The starting design was a nanobody of 120 residues whose three CDR loops lay against the β-strands of its target, small ribosomal subunit protein bS6. All structures were predicted, and every change in binding came from a computational assessment of those structures, not from measurement.

Target sequence: MPISPQGGEKMLKYEVMVILDAALEEAQKESTIEAVKGIIAQDGEVSNVDVWGTRKLAYPIQKKREGYYAVIEFTASPELPKELDRRLKISENVMRHMIVKKDEK

Starting nanobody: QVQLVESGGGVVQPGRSLRLSCAASGFIGIGDELGWYRQAPGKQRELVASIAWFIGTTNYADSVKGRFTISRDNSKNTMYLQMNSLKPEDTAVYYCAKLVQRNRERRYYWGQGTQVTVSS

In silico complex, binder last:
Amino acid sequence: MPISPQGGEKMLKYEVMVILDAALEEAQKESTIEAVKGIIAQDGEVSNVDVWGTRKLAYPIQKKREGYYAVIEFTASPELPKELDRRLKISENVMRHMIVKKDEK
Amino acid sequence: QVQLVESGGGVVQPGRSLRLSCAASGFIGIGDELGWYRQAPGKQRELVASIAWFIGTTNYADSVKGRFTISRDNSKNTMYLQMNSLKPEDTAVYYCAKLVQRNRERRYYWGQGTQVTVSS
């Protein structure tokens, strides 16, 4: 996997799950996922995008009963996940997200 | 690669409690679900409780709601099943399971099982 040239520290593996409003137009869903990938690409590299599609929520989010799920695997320096988290908290199309660091072995 | 090791089974009297543990080796992915299943003699394996590992959503079989509680400790990669008010009907081999879904593939990983017997 390519490593960001800006990584002064070791590059680590991560996953981010984003849940979008299922009522968004397909183009908006696609552009939102591309925007997330773009944020990651600033200081990391996307290695896999797994779109789960629309699923019923186990719990309502913003009174919605469905969400559009995607999981993105990436590598980055430890600073990128912090910036990604900040950007996703203020994204209007992302109802919920979570970022998990992967074990190395 | 993935190993699931159950512990905590045993023989107890009705009304007592047991706590099962499942230590998971290897990576637990963001979308992974872990759960407890059980199989009594002559019956099919059934879901007892599950937890979406990082999301935190839980699900319980109707027969155990209010009596059993699933939980996890991310720092130890360990899942627990607290079983209170045990009944003879809870007698079964209990299995830890991990459901991995990636790129539209679903795969279950199973532990070896631990026997729980509720009898006088």

With each chain numbered sequentially, without an antibody scheme, the nanobody's CDR1 placed F27 against target E15 and K102. Binder I30 hydrogen-bonded through its backbone to target E15 and packed against E15, V16, M17, V71, M98 and V100. In CDR2, F54 covered target M98 and V100, and I55 met target M17. In CDR3, R102 formed a salt bridge with target E73, while N103 hydrogen-bonded to target N48 and, through its backbone, D50. Each trial altered the best nanobody so far, called the parent sequence.

The first trial made R104→W in CDR3, where the arginine had only grazed target D50. Set against the parent sequence, the variant was predicted to bind less well. It could not be placed reliably on the target, so the contacts left the loss unexplained.

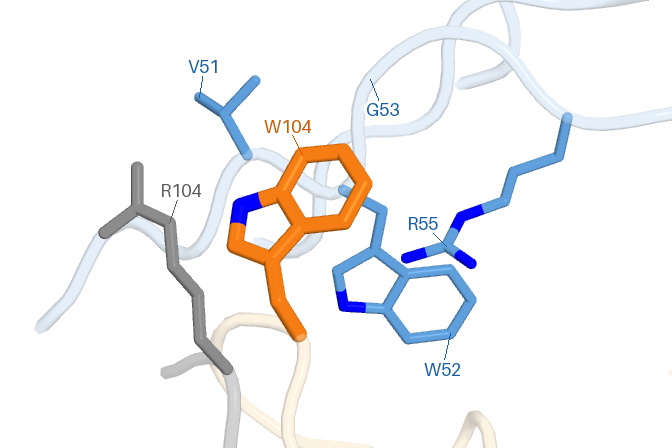
R104→W near target V51, W52, G53 and R55, with the old side chain gray, the new one orange and target residues blue. Each close-up shows one of several predicted models, with close polar atoms joined by dashes; the text counts only contacts that most of the models share.

G29→N + R102→Y changed a CDR1 glycine that brushed target E15 and the arginine paired with target E73. Together they impaired predicted binding, and no dependable pose emerged. Tyrosine cannot form a salt bridge, but the loss of glycine's flexibility may also have mattered.

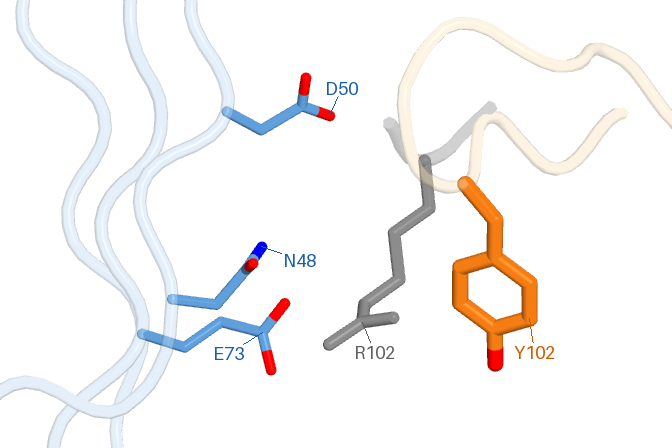
R102→Y, overlaid on the parent's pose, beside target N48, D50 and E73.

G29→P + R102→Q revisited the same binder positions, facing target E15 and E73. The computed consequence for complex formation was a loss, with the pose uncertain. Proline restricts the backbone and glutamine carries no charge, so either could have been responsible.

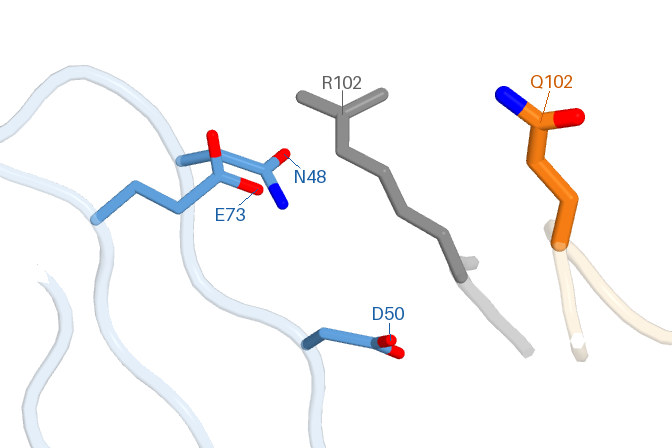
R102→Q, overlaid on the parent's pose, beside target N48, D50 and E73.

F54→W enlarged the CDR2 ring that rested on target M98 and V100. Modelled recognition of the target improved, and the substitution was carried forward. Tryptophan kept both partners, although binder I30 lost contact with target V71. The broader indole probably covered the nonpolar methionine and valine more fully.

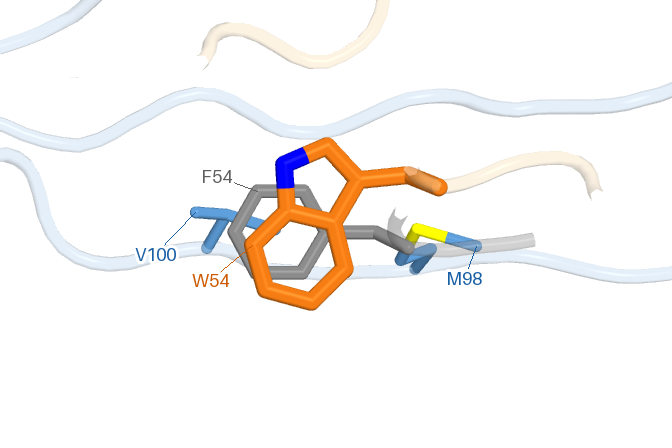
F54→W against target M98 and V100.

W54→L put a branched aliphatic side chain where tryptophan had covered target M98 and V100. Binding was expected to be far poorer, and the variant had no trustworthy pose. Since leucine is also nonpolar, hydrophobicity alone appeared insufficient here.

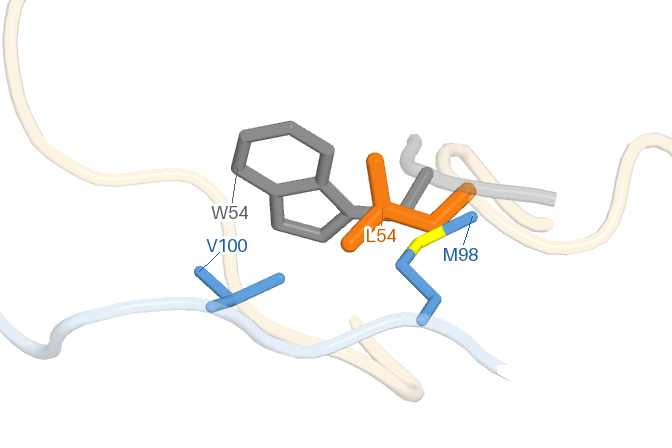
W54→L near target M98 and V100.

W54→V replaced the same tryptophan over target M98 and V100 with a still shorter side chain. Compared with the parent sequence, its computed binding was far inferior, and its placement was unresolved. The series at this position suggested a need for a large, flat surface, and W54 stayed.

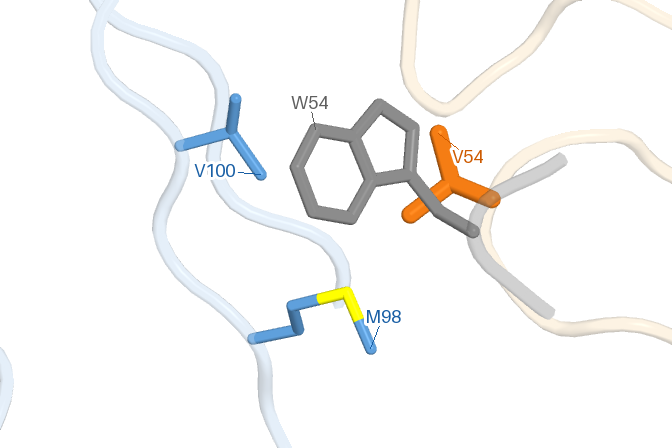
W54→V near target M98 and V100.

G31→L added a side chain in CDR1, where glycine had scarcely reached target W52. Predicted binding hardly moved, so glycine was retained. The leucine packed against target W52 and V71, and binder I30, T57 and Q101 gained contacts with target V71, A58 and W52, respectively. However, binder I55 lost a contact with target W52, and binder R102 one with target N48. The gains and losses may have cancelled.

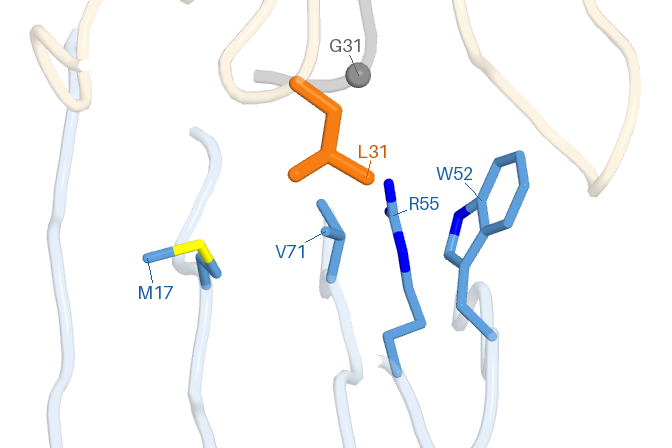
G31→L among target M17, W52, R55 and V71.

I30→F + I55→L exchanged two isoleucines, the first then touching target E15, V16, M17 and V100, the second target M17 and W52. The modelled result was a gain in binding, and this variant became the parent sequence. F30 preserved the earlier contacts, including the backbone hydrogen bond, and also reached target W52, V71 and M98. L55 stayed on target M17 and traded W52 for Y69. The phenyl ring plausibly filled this largely hydrophobic patch better, but neither substitution was tested alone, so the credit belonged to the pair.

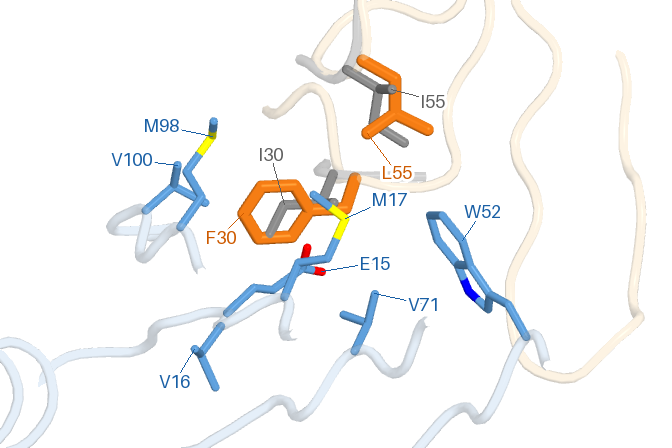
I30→F + I55→L with target E15, V16, M17, W52, V71, M98 and V100.

F30→K introduced a charge where the ring had met the patch around target M17, V71 and M98. Predicted recognition deteriorated sharply, leaving no reliable pose. Burying an ammonium group among nonpolar side chains would probably have cost too much hydration, even with target E15 nearby.

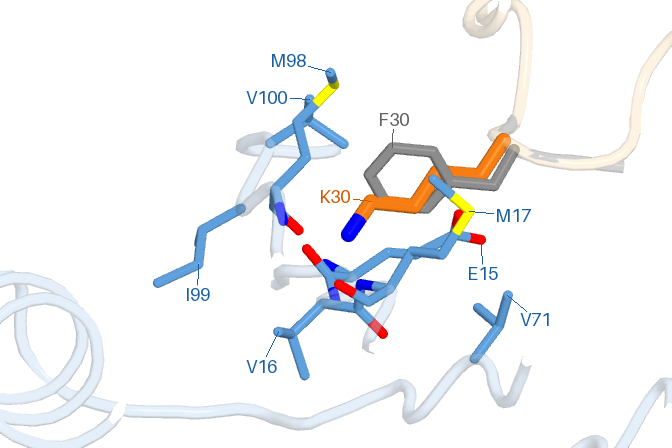
F30→K, overlaid on the parent's pose, among target E15, M17, V71, M98 and V100.

F30→Y added only a hydroxyl to the ring seated on that same patch. Binding was expected to be much weaker, and no convincing placement was found. The site may have lacked room for the hydroxyl, or a partner to hydrogen-bond with it.

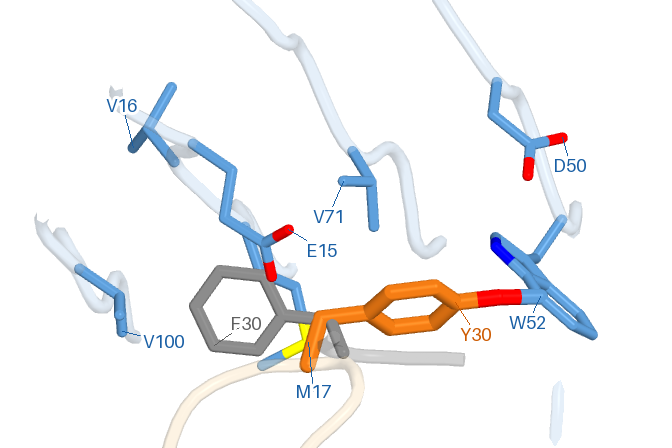
F30→Y near target E15, M17, D50, W52 and V71.

F27→I altered the CDR1 phenylalanine that now lay against target E15, V100 and K102. Beside the parent sequence, the variant was inferior in computed binding. Isoleucine touched target D103 instead, while binder F30 gained target I99. The aromatic face had probably spanned the valine and the hydrocarbon stems of the glutamate and lysine in a way isoleucine could not.

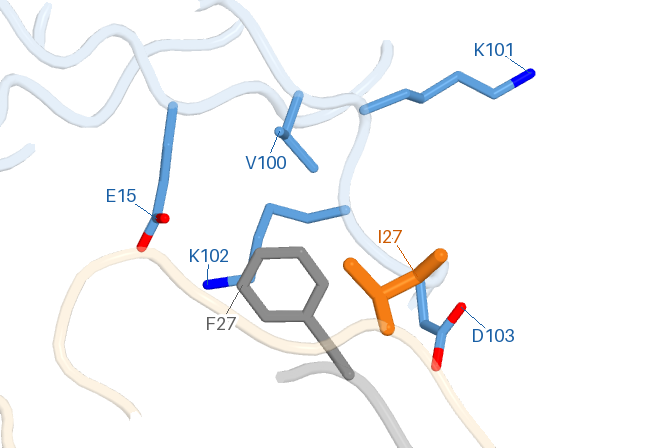
F27→I beside target E15, V100, K101, K102 and D103.

F27→D + R102→K replaced that ring on target E15, V100 and K102, along with the arginine bridging to target E73. The pair severely impaired predicted binding. Lysine kept the salt bridge, while D27 touched target K102 and D103 and hydrogen-bonded to the latter's backbone. This brought two aspartates close together, and their repulsion, with the lost ring packing, may have outweighed the new bond. A cost from the lysine could not be excluded.

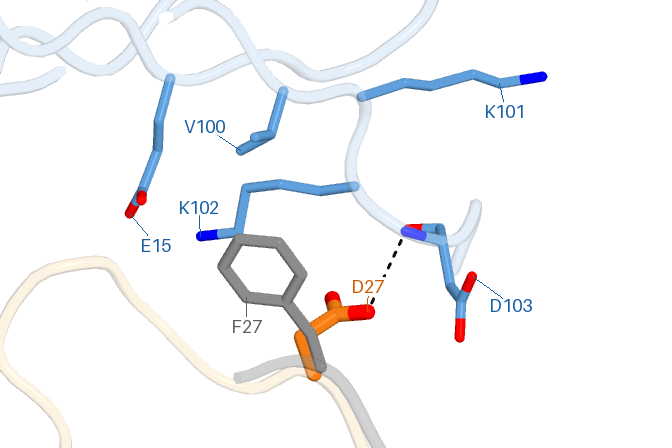
F27→D beside target E15, V100, K101, K102 and D103.

F27→R + G29→D placed opposite charges in CDR1, where the phenylalanine had met target E15, V100 and K102 and the glycine had skimmed E15. The computed effect on complex formation was a large loss. Without a credible pose the cause remained open, though lost packing at position 27 and repulsion between binder D29 and target E15 were both possible.

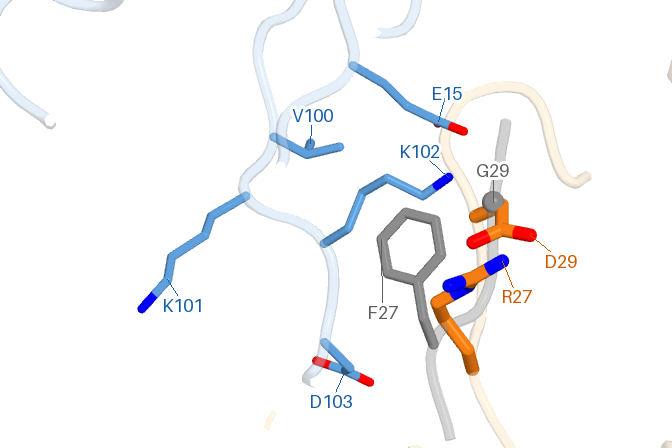
F27→R + G29→D near target E15, V100, K101, K102 and D103.

F30→T + R102→S put small polar residues in place of the ring on the target's hydrophobic patch and the arginine at target E73. Modelled recognition declined steeply, and the binding geometry was uncertain. Threonine presumably covered too little of the patch, and serine could not supply the charge, but their shares could not be separated.

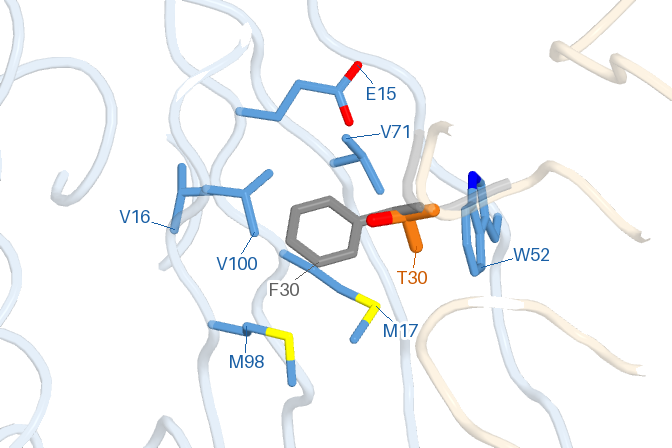
F30→T, overlaid on the parent's pose, among target E15, M17, W52, V71 and M98.

V100→S changed the nanobody's own V100, a CDR3 residue with no persistent target contact. Binding was predicted to be better, and the substitution joined the parent sequence. Serine made no lasting contact either, so the interface did not explain the gain. An effect on the loop's shape or solvation was conceivable.

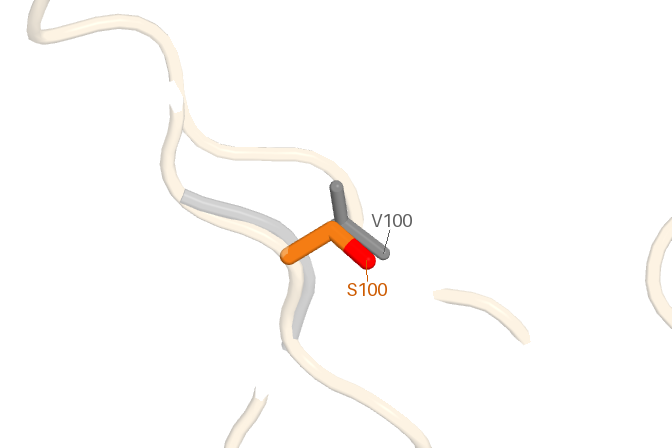
Binder V100→S, with no target residue close enough to be drawn.

F30→L + R102→N replaced the ring on the hydrophobic patch and the arginine that touched target N48 and paired with E73. Against the updated parent sequence, computed binding was inferior. Leucine kept all the ring's partners except target W52, while asparagine only brushed target D50 and E73. Elsewhere, binder F27 gained target K101, and binder N103 packed against target D50 and hydrogen-bonded to the V49 backbone. These additions apparently failed to repay the lost packing and salt bridge.

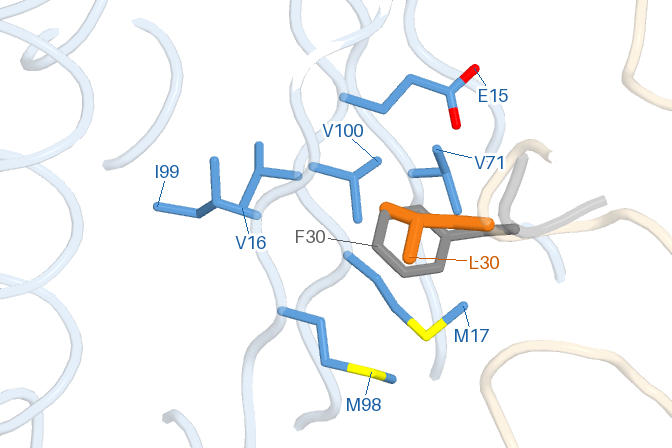
F30→L among target E15, V16, M17, V71, M98, I99 and V100.

F30→H set a smaller, polar ring where phenylalanine had touched target M17, W52, V71 and their neighbors. It weakened predicted binding and was not kept. Histidine lost target W52 but held the other contacts and added a hydrogen bond to the target M98 backbone, while binder T57 gained target A58. The bond probably did not offset the reduced coverage and the cost of burying polar atoms.

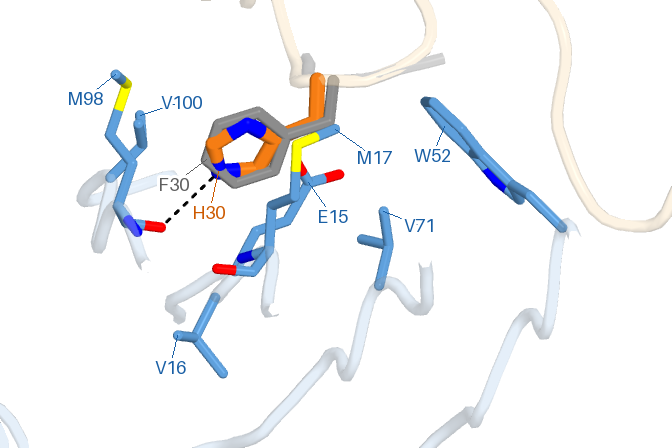
F30→H among target E15, V16, M17, W52, V71, M98 and V100.

The best design overall carried I30→F + F54→W + I55→L + V100→S. Its interface was modelled with confidence, and its predicted binding was far better than that of the starting design.

Final nanobody: QVQLVESGGGVVQPGRSLRLSCAASGFIGFGDELGWYRQAPGKQRELVASIAWWLGTTNYADSVKGRFTISRDNSKNTMYLQMNSLKPEDTAVYYCAKLSQRNRERRYYWGQGTQVTVSS

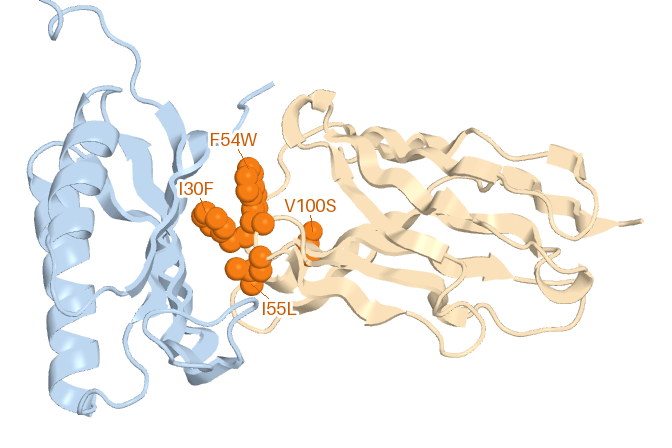
The final complex, with the target pale blue, the binder pale orange and side chains that differ from the start shown as orange spheres.

Taken together, the predictions favored a binder that laid aromatic side chains across the target's strands: phenylalanine at position 27 against target E15, V100 and K102, phenylalanine at 30 on the patch around target M17, W52, V71 and M98, and tryptophan at 54 over target M98 and V100. Leucine at 55, favored together with F30, met target M17 and Y69. Beside this packing, the best design kept binder R102 paired with target E73 and binder N103 hydrogen-bonded to target N48 and D50, although R102 was only ever replaced alongside another residue and N103 was never varied. Serine was preferred to valine at binder position 100, for no reason visible in the contacts.

The predictions disfavored smaller aliphatic residues at 27 and 54, charged or polar side chains at 30, even tyrosine, and every combination that put a charge at 27 or removed R102. Extra contacts or hydrogen bonds brought no predicted benefit in several variants that gave up existing packing.